# Fitting a helical minibinder to a Chloroflexota AAA+ ATPase domain

How does a small, highly charged protein cover an oily patch without burying its own charges? That is the problem posed by this site on an ORC1/DEAH AAA+ ATPase domain-containing protein from Chloroflexota, where nonpolar side chains lie among charged and polar neighbours. Every structure and outcome here is a computed prediction, untested by experiment.

The target sequence is: MTHSPFRKHIFIENAFEKRFQAMLHAAWHNRSWHVIVADPGAGKTMGIRDMQKKAGSRTVLAVVAPKNNDDEQALGDQIFTALGLPLRGHWRTRKPKLMGYLHQYGTECLIVDDAHDLSLEHLMFIKEVTDQGRLQYDHPLGLCLVAAGRGNTIPLKLTLDQPDPTWLQ

The starting binder, 87 residues long, is: MSEEERRRRFDEIVRRLEKISDEALEEVEREYGEEEDPEVVMEVFKRYVAERVSKYPELRNPDLLELVVIYFLLKFFKKLMEEEAEQ

Predicted starting complex, target first:
């Protein structure tokens, strides 16, 4: 039996300036996961800031992926700091409380900027938090993993959403 | 099984997936480094990962494969960004 956090659709989209803002709003509104590749000059910082002004900085929470630190705590500490929470106590004690704080503050979407610096451990940590939110709090979170780069839209959704075993051949 | 043993197995799975992803990325770049069509690169990457994952039953969880694909895309675009900055 599985309780996959990826029952939500995953979308990978190339961003132009106005399209980037639309992609952020879609993830927020639909509580869905997006991997967004933003070209230089796409207005990335402006778009994030504009959305936070509309929704509130705790409702749409933005963090930067930790550079050169693959530990889940490094990302978790960024999220605590973005919520305005102290980093007191051992990570082991703070980690299970994080989704409770996100629920309490009404966070609806998490934006991770410079997502190309994320480790697999960071991604698995995000999965654990969103699983807890959905299963324990009935609180889905939208997620935007924003990477810098020149990229085309990749139809990842078609590959991941299809029950097609050829992916594993 | 104790909770500590489950965490240790989880950490080992993470380390193995990262190694598989890094090796697959290196092979894709070595053999397909001139290929700029991301759909072709993605299909090759999926094949390289699938071959390695098929050898380890603990890695056949579809949720882990989704994370590995996301991880690869993020690293692939990082490499394209770094190459553009060097020019």
């Amino acid at each position: 039996m599985t309780h996959s956090p990826f029952r939500k659709h995953i979308f990978i989209e190339n961003a132009f300036e106005k399209r980037f803002q639309a992609m952020l709003h879609a993830a927020w509104h639909n509580r869905s996961w997006h991997v967004i590749v933003a070209d230089p000059g796409a207005g990335k910082t402006m778009g994030i800031r504009d959305m936070q002004k509309k929704a509130g900085s705790r409702t749409v929470l933005a963090v930067v992926a930790p550079k050169n630190n693959d530990d889940e705590q490094a990302l978790g500490d960024q999220i605590f700091t973005a919520l305005g929470l102290p980093l007191r106590g051992h990570w082991r004690t703070r980690k299970p409380k994080l989704m409770g704080y996100l629920h309490q503050y009404g966070t609806e979407c998490l934006i991770v900027d410079d997502a190309h610096d994320l480790s697999l451990e960071h991604l698995m940590f995000i999965k654990e938090v969103t699983d807890q939110g959905r299963l324990q709090y009935d609180h889905p979170l939208g997620l935007c993993l924003v990477a810098a780069g020149r990229g085309n839209t990749i139809p990842l959704k078609l590959t991941l959403d299809q029950p097609d075993p050829t992916w594993l051949q | 099984m104790s909770e500590e043993e489950r965490r240790r197995r989880f950490d080992e799975i993470v380390r193995r997936l990262e190694k598989i992803s890094d090796e697959a990325l290196e092979e894709v770049e070595r053999e397909y480094g001139e290929e700029e069509d991301p759909e072709v690169v993605m299909e090759v990457f999926k094949r390289y990962v699938a071959e390695r994952v098929s050898k380890y039953p603990e890695l056949r969880n579809p949720d882990l494969l989704e994370l590995v694909v996301i991880y690869f895309l993020l690293k692939f675009f990082k490499k394209l960004m770094e190459e553009e900055a060097e020019q």

The binder's third helix makes most of the contacts, with support from the other two. All mutations are in the binder, and each variant is built on and compared with the baseline, the best design so far.

## The middle of the third helix

Does L to K at position 74 reduce affinity for the target? Yes, predicted affinity falls sharply. The binder's L74 rests against the target's A115 and H116, whereas the lysine variant has no reliable bound arrangement. A plausible reason is that lysine's charged tip must give up water to enter a place that suits a hydrocarbon.

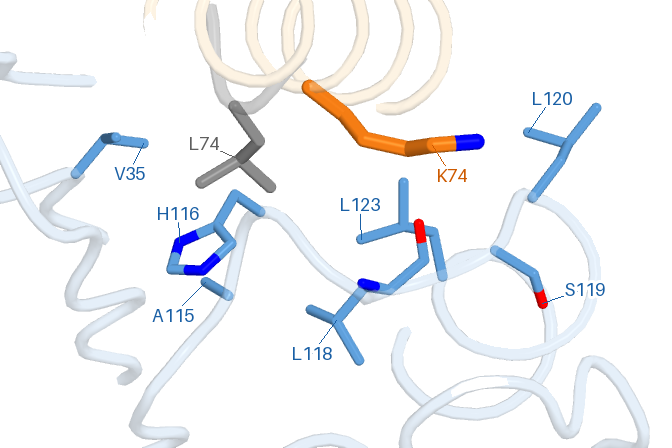
L to K at position 74 near target A115, H116 and L118, with the old side chain gray, the new one orange and target residues blue. Here and below, any dashes link polar atoms that lie close in one sampled model; a bond that most other predictions lack is treated as absent in the text.

Are I to E at position 70 and L to S at position 74 likely to make the binder stickier? No, it is predicted to be far less sticky. The binder's I70 normally touches the target's V35 and L123, one helical turn from its own L74, but this variant cannot be placed with confidence. Putting a charge and a small hydroxyl on that face probably spoils the nonpolar fit, though the blame cannot be divided.

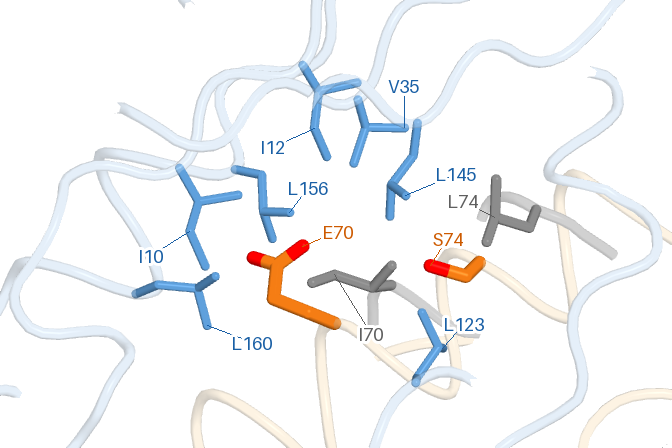
I to E at position 70 and L to S at position 74, laid onto the earlier pose near target V35, L123 and L145.

## Around the target's M124 and K127

Does a variant with S to V at position 21 and D to N at position 63 retain, exceed or fall short of the baseline's binding? It exceeds it in the prediction and becomes the baseline. Position 21, in the first helix, has no consistent target contact before or after. At the start of the third helix, N63 touches the target's K127 just as the aspartate did, but without a charge. The binder shifts, and its E84 loses a salt bridge to the target's R150. These contacts do not explain the gain, and neither mutation can claim it alone.

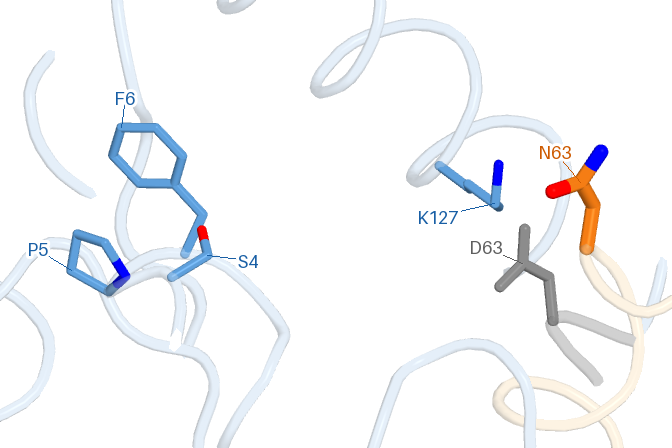
D to N at position 63, with target F6 and K127.

With M to F at position 42 and L to F at position 67, does binding go down? Yes, predicted binding drops steeply. The binder's M42, in the second helix, only grazes the target's L158, while its L67 nestles against the target's L123, M124 and K127. With both phenylalanines, no convincing complex emerges. The rings keep the nonpolar character, so their bulk or shape may be the trouble, at either position or both.

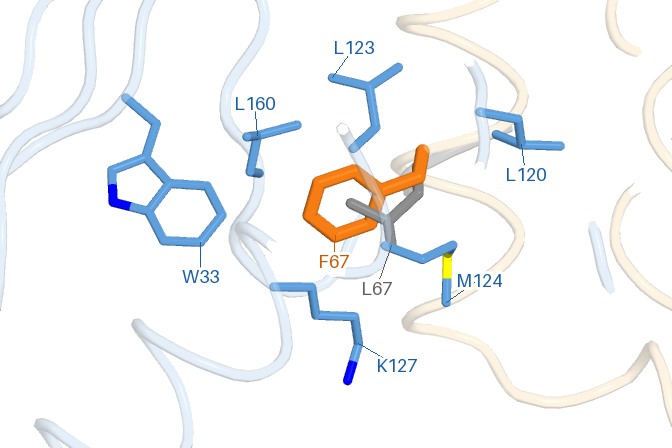
L to F at position 67, with target L123, M124 and K127.

Should L to F at position 64 be considered a downgrade? Yes, a predicted downgrade. Both side chains touch the target's M124, but the binder moves. Its E66 gains contact with the target's L160, while its V14 and F77 lose the target's L120 and I154, respectively. The larger ring may keep its local partner at the expense of the fit elsewhere.

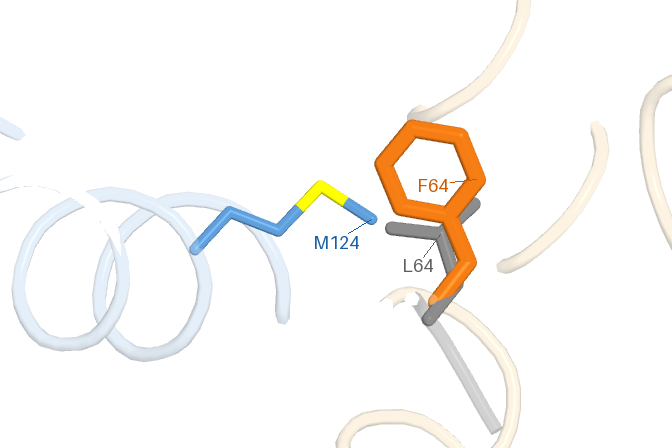
L to F at position 64, beside target M124.

## The flanks of the third helix

Is L to S at position 65, together with Y to K at position 71, affinity-enhancing, affinity-reducing or neutral? It is predicted to be strongly affinity-reducing. The binder's L65 meets the target's L168, and its Y71 spreads across the target's S119, L120 and L123. The variant has no dependable docked structure. Serine is short and lysine cannot reproduce a broad aromatic face, so either could cost packing.

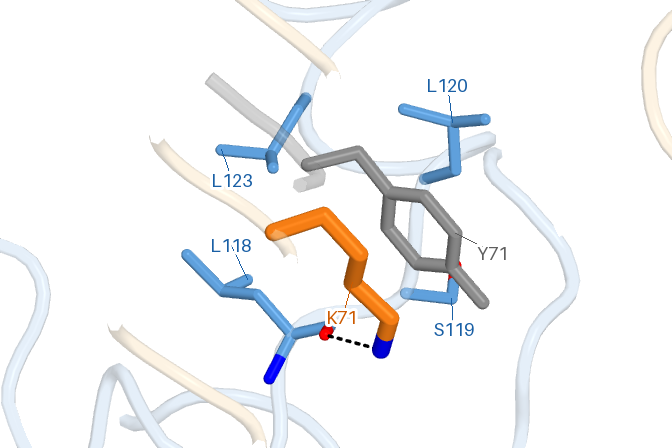
Y to K at position 71, with target S119, L120 and L123.

## The first helix

Does E to M at position 29 reduce affinity? No, predicted affinity increases, and the mutation joins the baseline. Neither side chain holds a contact with the target, yet the binder settles differently. Its R7 trades a salt bridge with the target's E121 for one with E128, its M81 moves from the target's H116 to P40, and its E84 pairs with the target's R150 again. The benefit is presumably indirect, perhaps through the arrangement of the binder's helices.

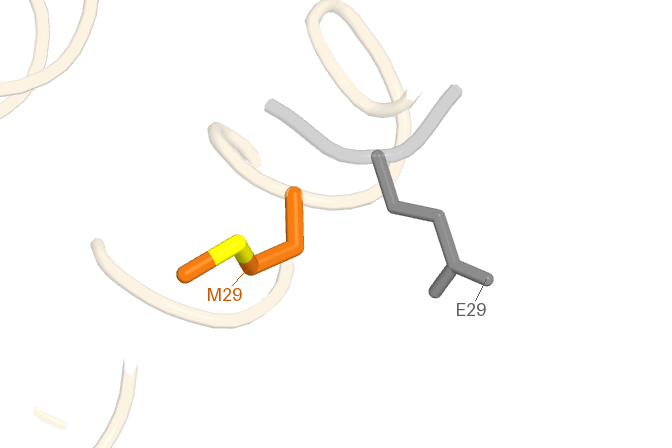
E to M at position 29, with no target residue close enough to draw.

## Near the target's D117 and R150

Is K to R at position 78 likely to make the binder stickier? No, predicted binding is about unchanged, so lysine stays. Both residues lie against the target's H116 and form a salt bridge with its D117, suggesting that either long, positive side chain serves. Elsewhere, the binder's E66 loses its salt bridge to the target's R7, and its M81 leaves the target's P40, at no evident net cost.

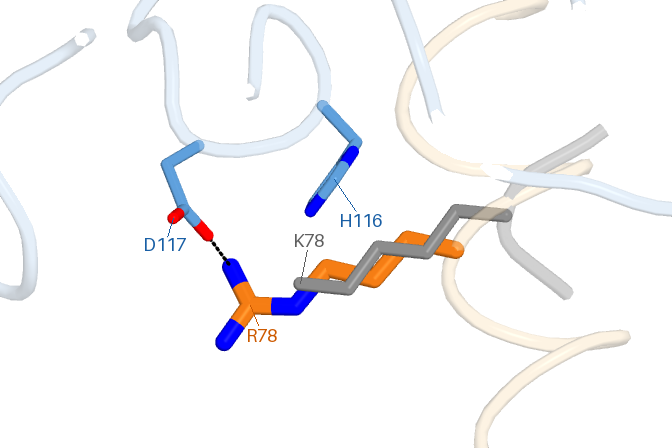
K to R at position 78, with target H116 and D117.

How does binding with L to A at position 80 compare with the baseline? It is predicted to be retained, and the mutation is not adopted. Leucine and alanine both merely brush the target's R150, so trimming the side chain probably removes little useful surface. Other contacts reshuffle: the binder's G33 gains a backbone hydrogen bond to the target's R150, while the binder's R7 loses salt bridges to the target's E72 and E128.

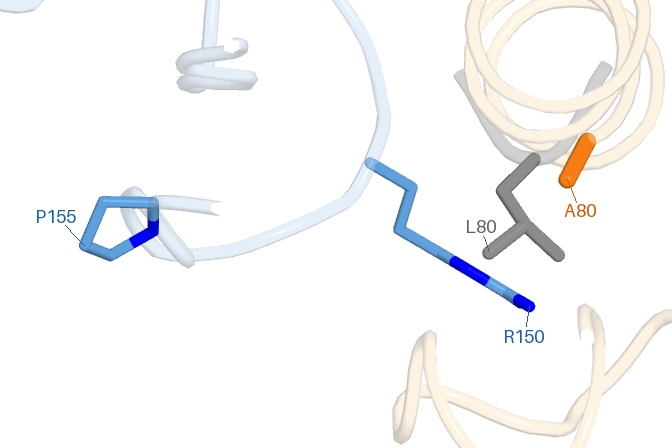
L to A at position 80, with target R150 and P155.

## The patch around the target's L123

After L to S at position 67, does binding go down? Yes, it is predicted to weaken, and leucine stays. In this baseline, the binder's L67 reaches the target's F6, L123, M124 and K127, while serine keeps only L123 and M124. This single mutation isolates the position, and suggests that leucine's reach and nonpolar surface help fill the space between those residues.

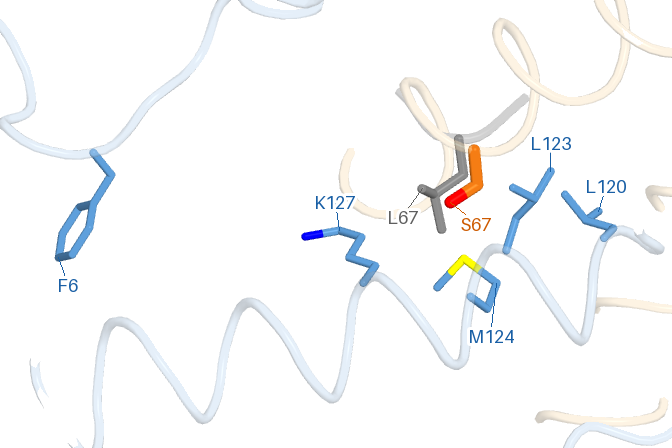
L to S at position 67, with target F6, L123, M124 and K127.

Is the variant with N to Y at position 63 and L to K at position 67 a downgrade? Yes, a severe one in the prediction. Both original residues touch the target's K127, and after the change no trustworthy binding position is found. The new lysine would bring positive charge beside the target's K127 and its nonpolar neighbours, which seems unfavorable, although the bulky tyrosine may also contribute.

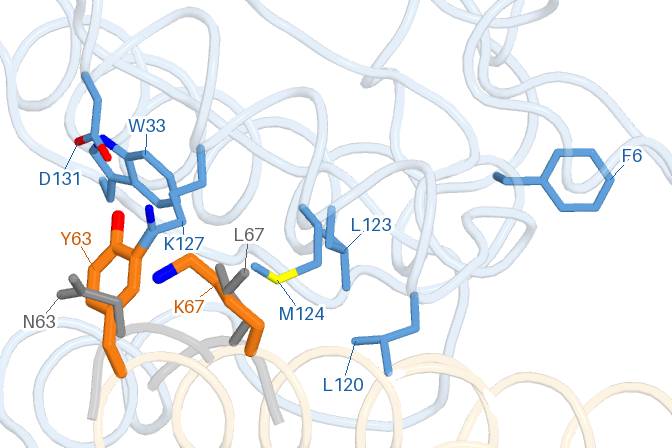
L to K at position 67 and N to Y at position 63, with target L123, M124 and K127.

## The interface rim

Where do A to G at position 50 and L to M at position 80 belong: enhancing, reducing or neutral? Together they are predicted to enhance affinity, and both enter the baseline. The second helix's A50 touches the target's W167, and L80 skims the target's R150, yet neither replacement keeps a regular target contact. The binder's E66 also loses its salt bridge to the target's R7. These losses do not account for the improvement, which belongs to the pair.

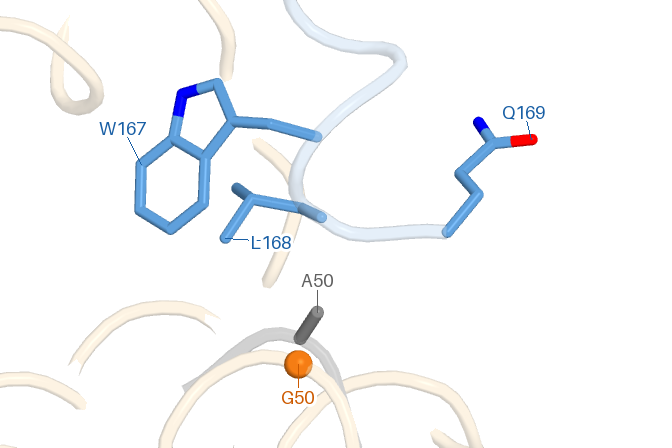
A to G at position 50, with target W167 and L168.

Does P to M at position 62 reduce affinity? Yes, predicted affinity decreases, so proline stays. The proline has no lasting target contact, and methionine only just reaches the target's M124 and W167. The binder's E66 and I70 pick up the target's I10, but its V14 loses the target's L120 and its N63 loses the target's K127. Proline's rigid ring may help set the start of the third helix, a role that a flexible methionine would fill less well.

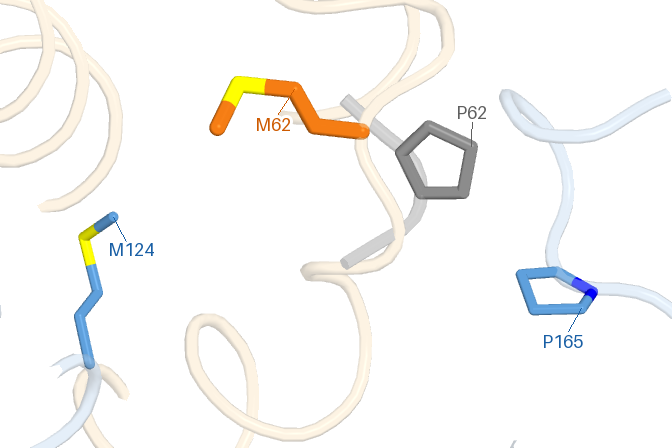
P to M at position 62, with target M124 and P165.

## Along the third helix

Is F to L at position 77 likely to make the binder stickier? No, predicted binding is much the same, and phenylalanine is kept. The ring touches the target's V37 and L156, whereas leucine reaches only V37. Meanwhile the binder's P38, I70 and L74 gain the target's P155, I10 and L118, respectively. Those gains may offset the smaller side chain, and an aromatic ring does not appear essential here.

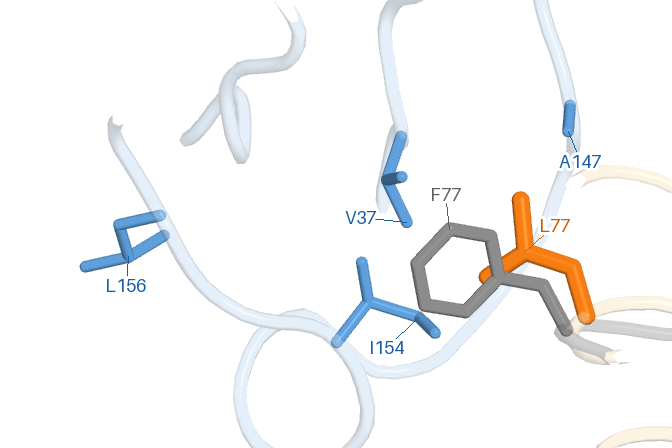
F to L at position 77, with target V37, I154 and L156.

Does F to R at position 72 retain, exceed or fall short of the baseline's binding? It is predicted to exceed it, and the arginine is kept. Neither residue makes a steady contact with the target. The binder shifts so that its I70 gains the target's L160 and its F77 gains the target's I154. Its R7 moves away from both the target's E72 and the like-charged K95, and its E18 loses a hydrogen bond to the target's L120 backbone. Arginine may suit a position outside the contact face and let the helix seat better, but that is an inference.

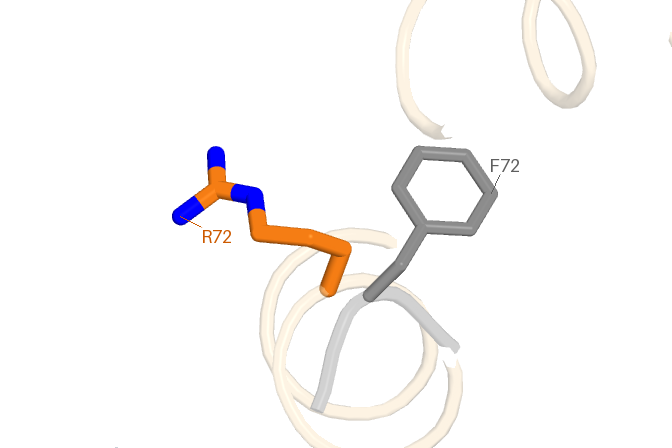
F to R at position 72, with no target residue close enough to draw.

## What the target wants

This variant is the best overall, with a confidently modelled interface and far better predicted binding than the start. It carries V21, M29, G50, N63, R72 and M80.

Its sequence is: MSEEERRRRFDEIVRRLEKIVDEALEEVMREYGEEEDPEVVMEVFKRYVGERVSKYPELRNPNLLELVVIYRLLKFFKKMMEEEAEQ

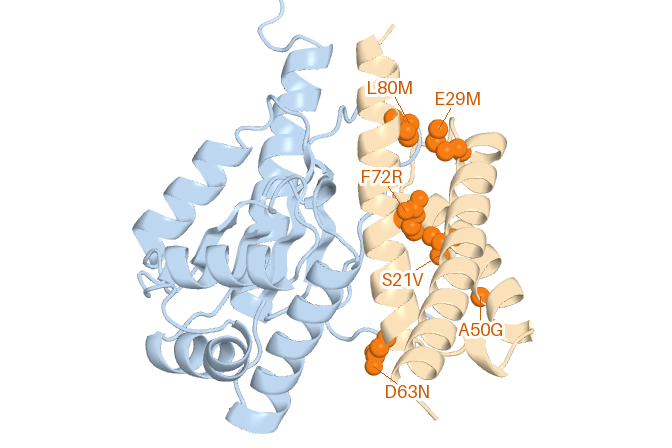
The whole final complex, with the target pale blue, the binder pale orange and side chains that differ from the start as orange spheres.

The predictions favor a nonpolar stripe along the binder's third helix. Its L67 covers the target's L123, M124 and K127; its I70 meets L123 and L160; its Y71 spans L118 to L120 and L123; and its L74 rests on A115. The evidence is most direct for leucine at 67 and 74, since 70 and 71 change only in pairs. Position 77, against the target's V37, accepts phenylalanine or leucine.

Around that stripe, the models favor lysine or arginine at 78 for the target's D117, and the binder's K75 hydrogen-bonds to the target's H116 backbone. The binder's M42, F45, K46 and V69 gather around the target's W167, its L65 meets the target's L168, and its F10 and V14 cover the target's M124 and L120.

The predictions argue against charged or small polar residues in the stripe, phenylalanine at 64 and methionine in place of proline at 62. They favor leaving the central packing intact and exploring positions with little direct target contact, judging each mutation by the fit of the whole binder.